Interviewer: What surface does the binder cover?

Designer: A loop and nearby helices on L-2,4-diaminobutyric acid acetyltransferase from Acidimicrobiales. All structures and binding effects here are computed predictions, not measurements.

Interviewer: The target is: MTTTTPTSAAGPAGATGPTFRAPTASDGPAMWDLARASGLDENSPYAYVMWGEYHAGTSVVAVDDDGDLVGFVMGFRVPAAPETVFVWQVATSEACRGQGIAARLLDSLVERTGAEAVEATVTPGNDPSAALFRGLGKRHGKRVEETPLFAEDLFPGDHEAEVRFRIPVGTP

The starting antibody Fv, numbered sequentially along each chain, is: VH: QVQLKESGPGLVQPSQTLSLTCTVSGFSFSKSGVNWVRQATGRGLEWMGGVLDDGKTFYNSALKSRLTITRDTSKSQVFLKMHSLQSEDTATYYCARDRGDGGYDPDAMDAWGQGTTVTVSS VL: DIQMTQSPASLSASLGETVTIECRASEDVLMYLAWYQQKPGKSPQLLIYNADDLETGVPSRFSGSGSGTQYSLKINSLQSEDVASYFCQHTLRSPTTFGGGTKLELK

Predicted structure:
Amino acid sequence: MTTTTPTSAAGPAGATGPTFRAPTASDGPAMWDLARASGLDENSPYAYVMWGEYHAGTSVVAVDDDGDLVGFVMGFRVPAAPETVFVWQVATSEACRGQGIAARLLDSLVERTGAEAVEATVTPGNDPSAALFRGLGKRHGKRVEETPLFAEDLFPGDHEAEVRFRIPVGTP
Amino acid sequence: QVQLKESGPGLVQPSQTLSLTCTVSGFSFSKSGVNWVRQATGRGLEWMGGVLDDGKTFYNSALKSRLTITRDTSKSQVFLKMHSLQSEDTATYYCARDRGDGGYDPDAMDAWGQGTTVTVSS
Amino acid sequence: DIQMTQSPASLSASLGETVTIECRASEDVLMYLAWYQQKPGKSPQLLIYNADDLETGVPSRFSGSGSGTQYSLKINSLQSEDVASYFCQHTLRSPTTFGGGTKLELK
């Protein structure tokens, strides 16, 4: 999982910030555009359309008053452990930095899914993502469990290792 | 040693533009954001705005219409310009380093300048 | 904008006492909450960030707590060098705002 920019929003009328909802397939193109603009790993636009259709229940989009998508979190339930939601990508518009959108996306995700844990992978130099997921854990009174998951040599080419961040968010 | 130092005029007249400079040293300025905070005598702290490592800016909504913050990374400086000064702008002005990593949002300020006092006289 | 209400506005305490300062946000700030100390005639200095993380070099007698809209700063075993004004700040989003401050004095 990678993120590139913090959240922000020029809030809609009333200055309450964007609306958070599940995506649809129709949101796929906007999510794809935002992922590319944010410097995330390149993926087919099909992936975002498919995620909005089949993984809407484990994903959230942030939409401003003009109807523009300003952030998303996309995840899936781990098949062998469906109480765990794995976060594949979080992205926010660079124009909307400073508005707390990424943290609010994660909180919305936890509330919507009822997950017992959220997982993501973070590269060692991605301090913004590490802080984001550690913040989620703190709000639930839990330490984030940070363990190596994907070693650098697993990847073809030059790709950093990925650290698993596991965030218990359910009440035992 | 992390240092931030504010400089600028101590006395300005109403309706003039305030120009302040924050000069920084002792840390990787190219990767750090800087904020401006002011404090009127005997009053609380007011965050004015800040500039991130990539040059993006954030402003207090009450000041946004008359405030500009910019940075020159090569000179290790951050600048504040505020137009249309009034007597209530009399304050000590601080620059302070954002502890964040250029991440999602404003963060706490972990290093502060000594402040520069600006008086707006009639 | 998120408004921060700090209480008390002032307090007096004796050396060795434990004091608590409160900070309330007008909306959930998701534990993005900092505390600062400002000694007379000096610049503010960071004590606590992210509600309960102690800044490097800050004595362990300082601690932060809270979640949602309610946060506290606690000073155990008050020392004379703790005479200062204390401010909370949310850092959830722009604009970030400060509480009105608490002036701590020795009895």

VH Asp53, in CDR-H2, grazes the target's Arg97. Is Asp53Glu a neutral swap?

Designer: No, it's predicted to be very detrimental, with no reliable pose. The charge is unchanged, so the extra length may be the trouble.

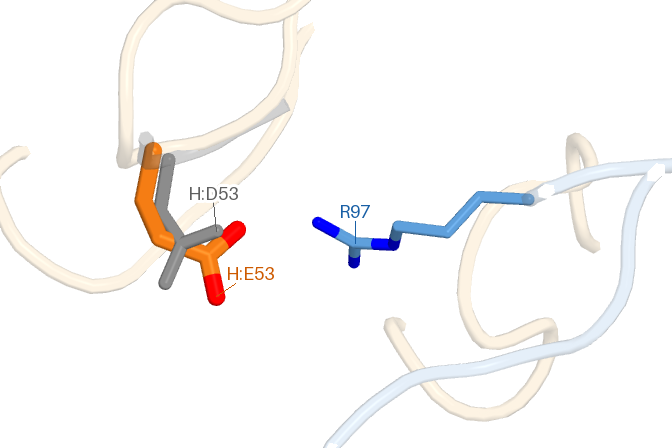
VH Asp53Glu, laid onto the earlier pose near target Arg97, with the old side chain gray, the new orange and target residues blue. Each close-up shows one of several predicted models, with close polar atoms joined by dashes; the description keeps to bonds found in a majority of the models.

Interviewer: VL Arg93, in CDR-L3, rests against the target's Gln99, close to Arg104. What's expected of Arg93Gln?

Designer: Likely improved binding, and it becomes the running best. Glutamine keeps the Gln99 contact and hydrogen-bonds to Arg104, probably replacing repulsion between positive charges with attraction. That apparently outweighs losing VH Lys56's packing on target Glu94 and VH Tyr104's backbone hydrogen bond with target Gly98.

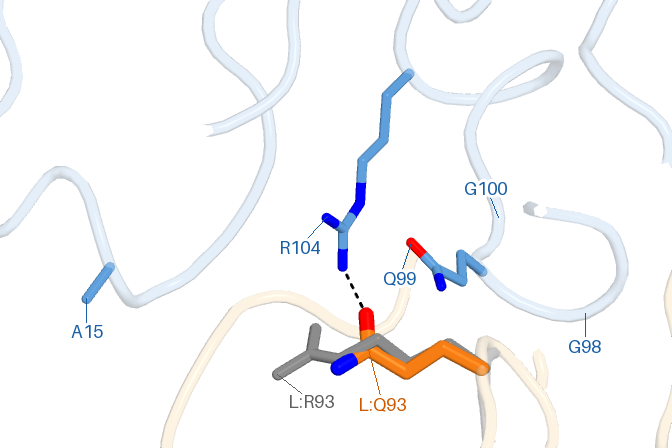
VL Arg93Gln with target Gln99 and Arg104.

Interviewer: Next door, VL Leu92 brushes the target's Gly98, Gln99, Gly100 and Arg104. Is Leu92Arg likely to reinforce the interaction?

Designer: No, it's likely to undermine it badly, and no convincing pose emerges. A long, charged side chain may not fit so near the target's loop.

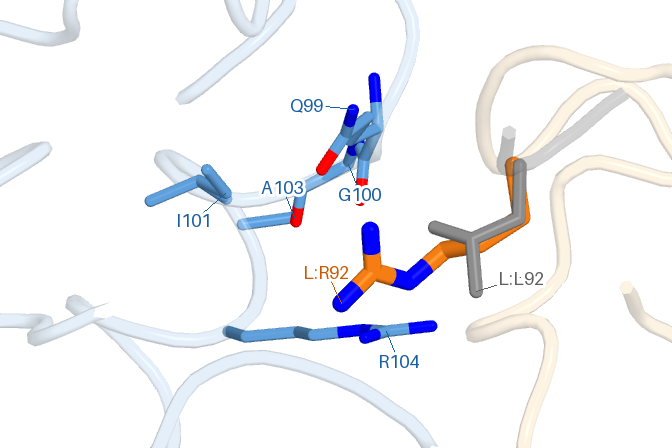
VL Leu92Arg, laid onto the earlier pose near target Gln99, Gly100 and Arg104.

Interviewer: VH Gly103, in CDR-H3, hardly reaches the target's Pro128. How does Gly103Met stack up?

Designer: Roughly level in predicted binding, so it isn't kept. Methionine packs against Pro128, but ordering such a flexible side chain may cost what the contact earns.

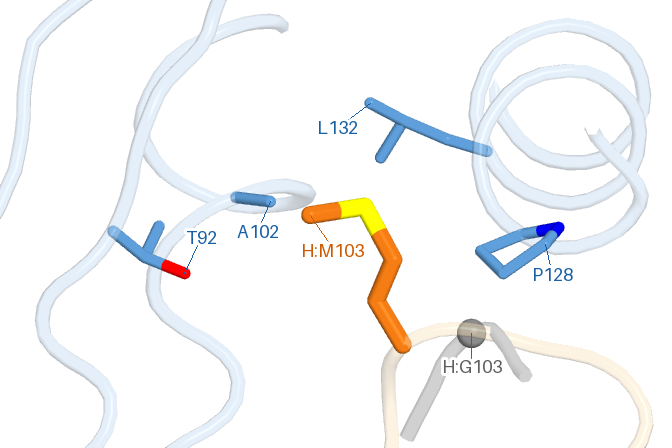
VH Gly103Met with target Pro128 and Leu132.

Interviewer: VH Leu52, in CDR-H2, lies against the target's Arg97. Would Leu52Ile make the binder better?

Designer: Probably not; it looks unchanged, and leucine stays. Isoleucine also packs on Arg97, which seems content with either similarly sized hydrocarbon.

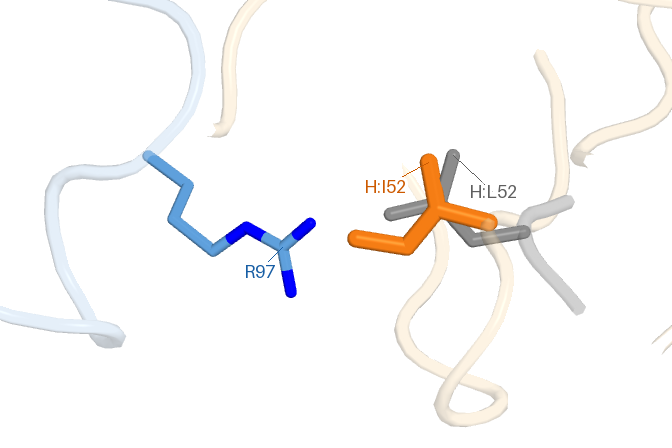
VH Leu52Ile with target Arg97.

Interviewer: VL Asp52, in CDR-L2, packs against the target's Lys138 and forms a salt bridge with it. Is Asp52Glu neutral?

Designer: No, it's predicted to do severe harm, leaving no dependable pose. Salt bridges need geometry as well as charge, and an extra methylene may misplace the carboxylate.

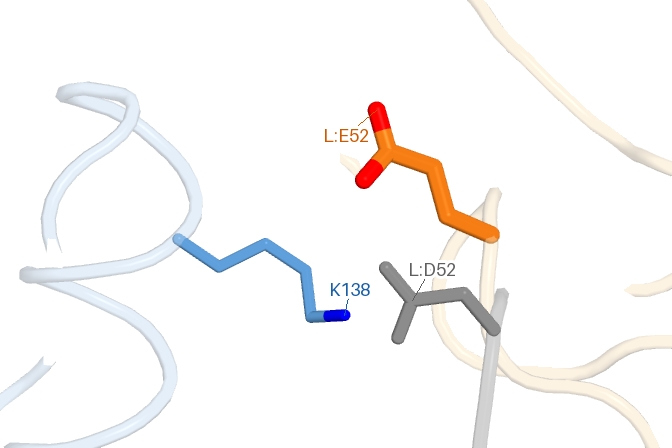
VL Asp52Glu with target Lys138.

Interviewer: Back to VL Leu92, with its light touch on the target's Gly98 to Gly100 and Arg104. What's the forecast for Leu92Tyr?

Designer: Likely much impaired relative to the running best, with the pose uncertain. Tyrosine is uncharged, so bulk looks like the problem it shares with arginine.

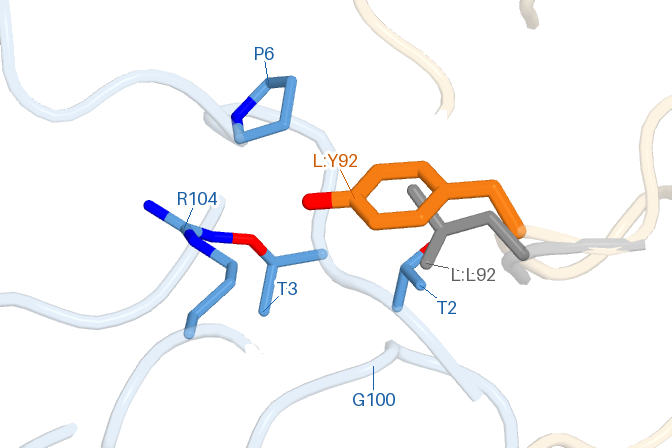
VL Leu92Tyr with target Gly100 and Arg104.

Interviewer: VL Tyr32, in CDR-L1, sits on the target's helical Ala103. Is Tyr32Trp likely to reinforce the interaction?

Designer: No, it's likely to weaken it greatly, and the binder can't be placed with confidence. The larger double ring may not fit against the helix.

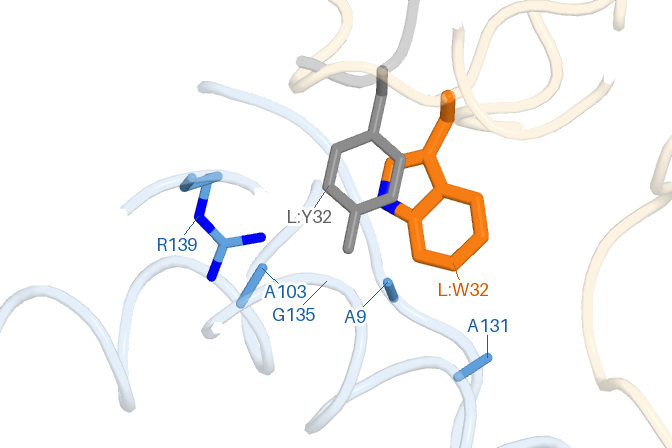
VL Tyr32Trp with target Ala103, Ala131 and Arg139.

Interviewer: VH Phe58, in CDR-H2, packs against the target's Arg97. How does Phe58Leu compare with the running best?

Designer: It's predicted to come out ahead, and takes over. Leucine only skims Arg97 and Gly98, so the contacts don't explain the gain. Perhaps a smaller hydrophobic residue lets its neighbors settle.

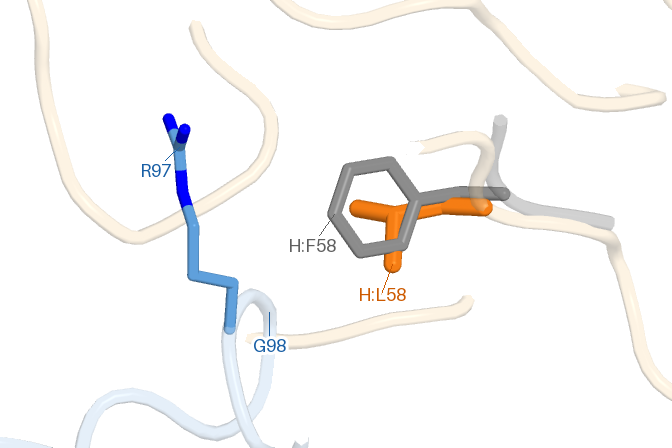
VH Phe58Leu with target Arg97 and Gly98.

Interviewer: VH Asp107, in CDR-H3, has no lasting contact with the target. Would Asp107Tyr make the binder better?

Designer: Probably, yes, and it's carried forward. Tyrosine packs on the target's Gly98 and hydrogen-bonds to its backbone, while VH Tyr104 gains packing on target Ala102. Glycine leaves its backbone accessible, which likely suits a ring with a polar tip and more reach than aspartate.

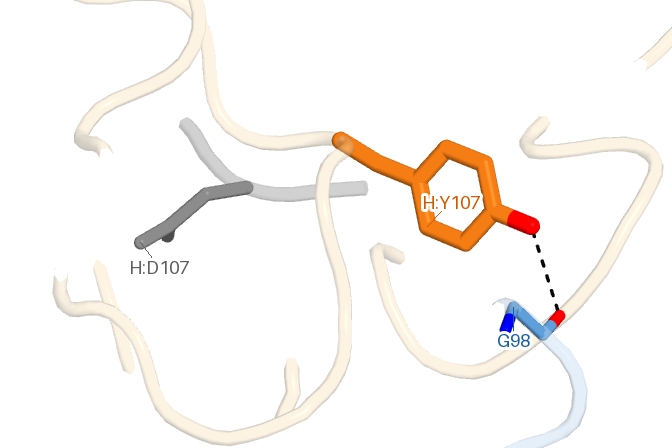
VH Asp107Tyr with target Gly98.

Interviewer: VL Leu92 now makes a backbone-to-backbone hydrogen bond with the target's Gly100. Is Leu92Trp neutral?

Designer: No, it's predicted to be highly detrimental, with no trustworthy pose. As with arginine and tyrosine, a larger side chain may hold the two backbones apart.

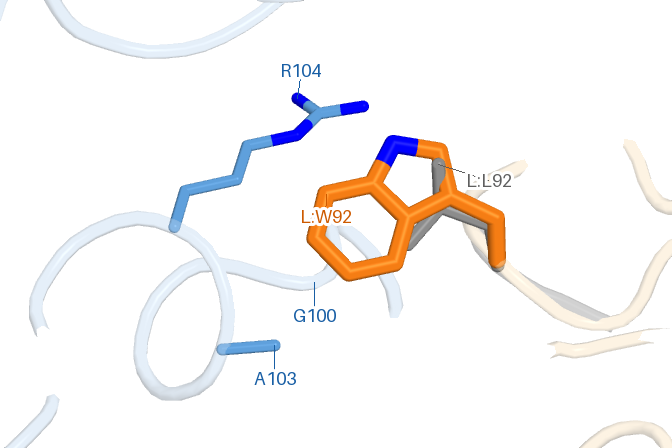
VL Leu92Trp, laid onto the earlier pose near target Gly100, Ala103 and Arg104.

Interviewer: VL Met31, in CDR-L1, rests on the target's Lys138 and Arg139. What's the expected outcome of Met31Gln?

Designer: Likely far weaker binding. Glutamine keeps both contacts and adds a hydrogen bond to Arg139's backbone, so the contacts alone don't account for it. Methionine may better suit the hydrocarbon stems of those residues, whereas an amide must shed water.

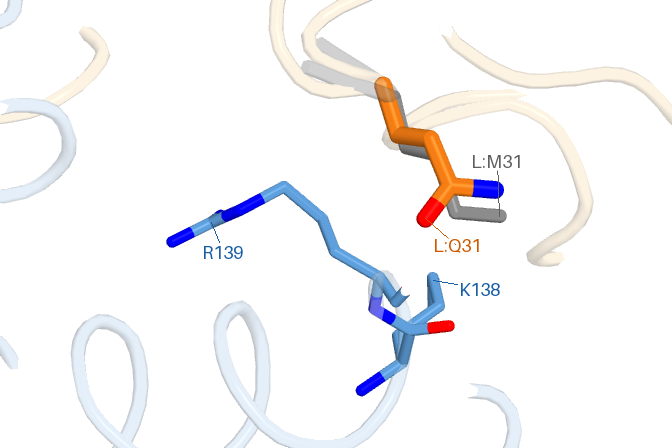
VL Met31Gln with target Lys138 and Arg139.

Interviewer: VH Leu52 still packs on the target's Arg97. Is Leu52Tyr likely to reinforce the interaction?

Designer: No, it's likely to undermine it. Tyrosine touches Arg97 too, so no lost contact explains this. Since isoleucine is tolerated, the site may prefer a compact aliphatic residue.

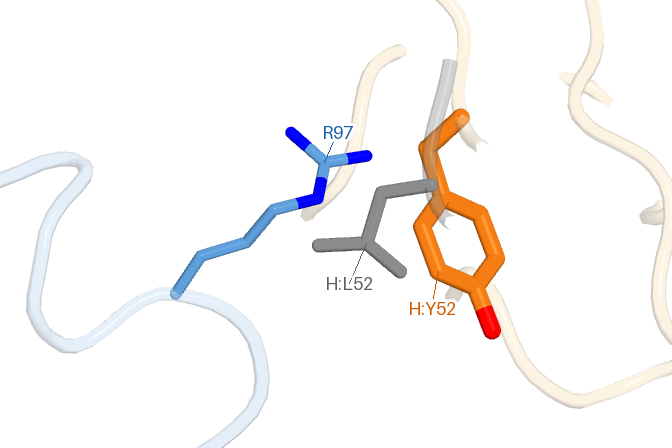
VH Leu52Tyr with target Arg97.

Interviewer: VH Leu58 just grazes the target's Arg97 and Gly98. Where does Leu58Glu stand?

Designer: Behind the running best in predicted binding. Glutamate skims Arg97 and Gln99 without forming a salt bridge, so it may pay for being partly shielded from water and get little back.

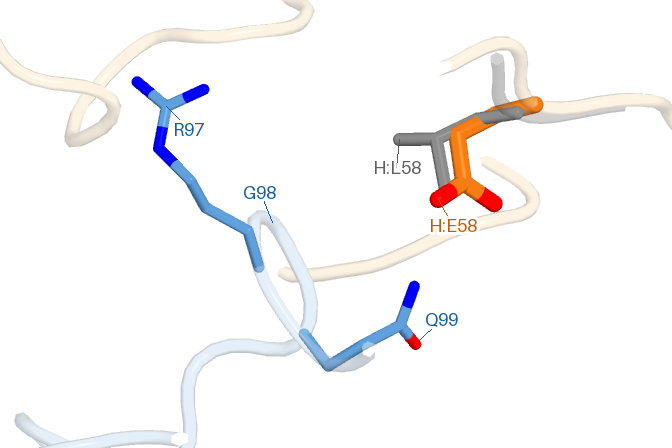
VH Leu58Glu with target Arg97, Gly98 and Gln99.

Interviewer: VL Leu30, in CDR-L1, packs against the target's Ala103 and Arg139. Would Leu30Phe make the binder better?

Designer: Probably not; it looks far worse. The ring keeps Arg139 but trades Ala103 for Arg104 and Asp107. It may be too large for leucine's niche and end up among charged residues instead.

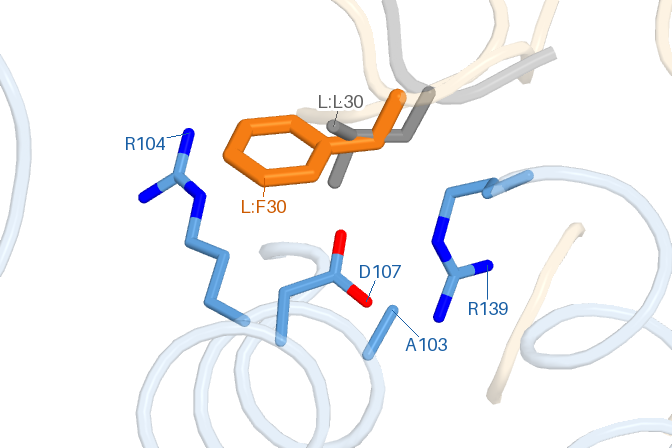
VL Leu30Phe with target Ala103, Arg104, Asp107 and Arg139.

Interviewer: VH Gly103 has no steady target contact at this point. Is Gly103Arg neutral?

Designer: Yes, it's predicted to be about neutral, so glycine stays. Arginine forms a salt bridge with the target's Glu94, packs on Pro128 and makes a backbone hydrogen bond to Arg97. Its charge also sits near Arg97's, and that repulsion, plus a flexibility cost like methionine's, may cancel the gains.

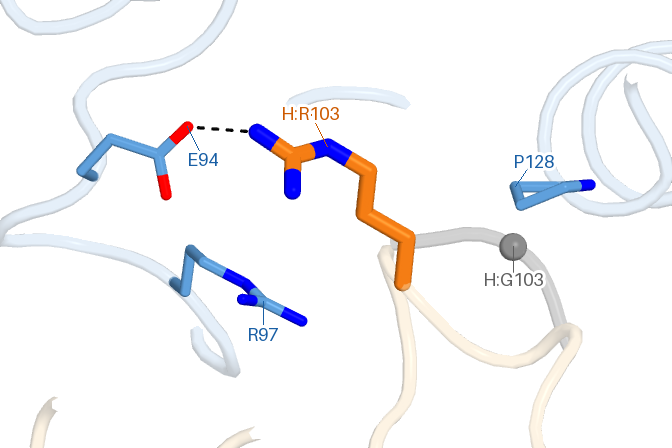
VH Gly103Arg with target Glu94, Arg97 and Pro128, the old binder laid onto the new pose.

Interviewer: VH Asp53 now has a salt bridge with the target's Arg97. What's expected of Asp53Ala?

Designer: Likely impaired binding. Alanine makes no lasting contact, and new packing of VL Leu30 on target Arg104 doesn't appear to compensate. Taken with the glutamate mutant, this suggests that both aspartate's charge and its short reach matter.

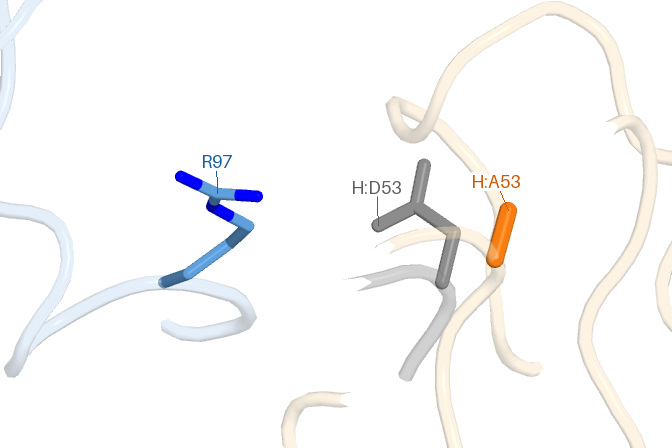
VH Asp53Ala with target Arg97.

Interviewer: Which design is best overall?

Designer: The one carrying VL Arg93Gln + VH Phe58Leu + VH Asp107Tyr. It's predicted to bind far better than the start, with a confidently modelled interface.

Its sequence is: VH: QVQLKESGPGLVQPSQTLSLTCTVSGFSFSKSGVNWVRQATGRGLEWMGGVLDDGKTLYNSALKSRLTITRDTSKSQVFLKMHSLQSEDTATYYCARDRGDGGYDPYAMDAWGQGTTVTVSS VL: DIQMTQSPASLSASLGETVTIECRASEDVLMYLAWYQQKPGKSPQLLIYNADDLETGVPSRFSGSGSGTQYSLKINSLQSEDVASYFCQHTLQSPTTFGGGTKLELK

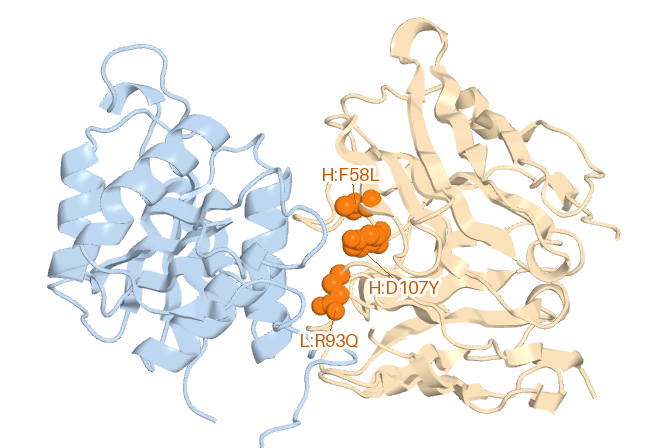
The whole final complex, with the target pale blue, the binder pale orange and the changed side chains as orange spheres.

Interviewer: So what does this target want from a binder?

Designer: The predictions favor short acidic side chains facing its positive charges: VH Asp53 and Asp54 at Arg97, and VL Asp52 and Asp53 at Lys138. Opposite Arg104, they favor neutral, hydrogen-bonding VL Gln93 over arginine.

The target's glycine loop offers backbone hydrogen bonds, taken up by VH Tyr107 and VL Ser94 at Gly98, and by VL Leu92 at Gly100. Its helices take hydrophobic packing from VL Leu30, Met31 and Tyr32 and from VH Tyr104. Beside Arg97, compact aliphatic residues are favored at VH 52 and 58.

The models argue against lengthening VH Asp53 or VL Asp52, removing VH Asp53's charge, enlarging VL Leu30, Tyr32 or Leu92 or VH Leu52, and putting glutamine at VL 31 or glutamate at VH 58. VH 103 tolerates long side chains, but their extra contacts bring no predicted gain.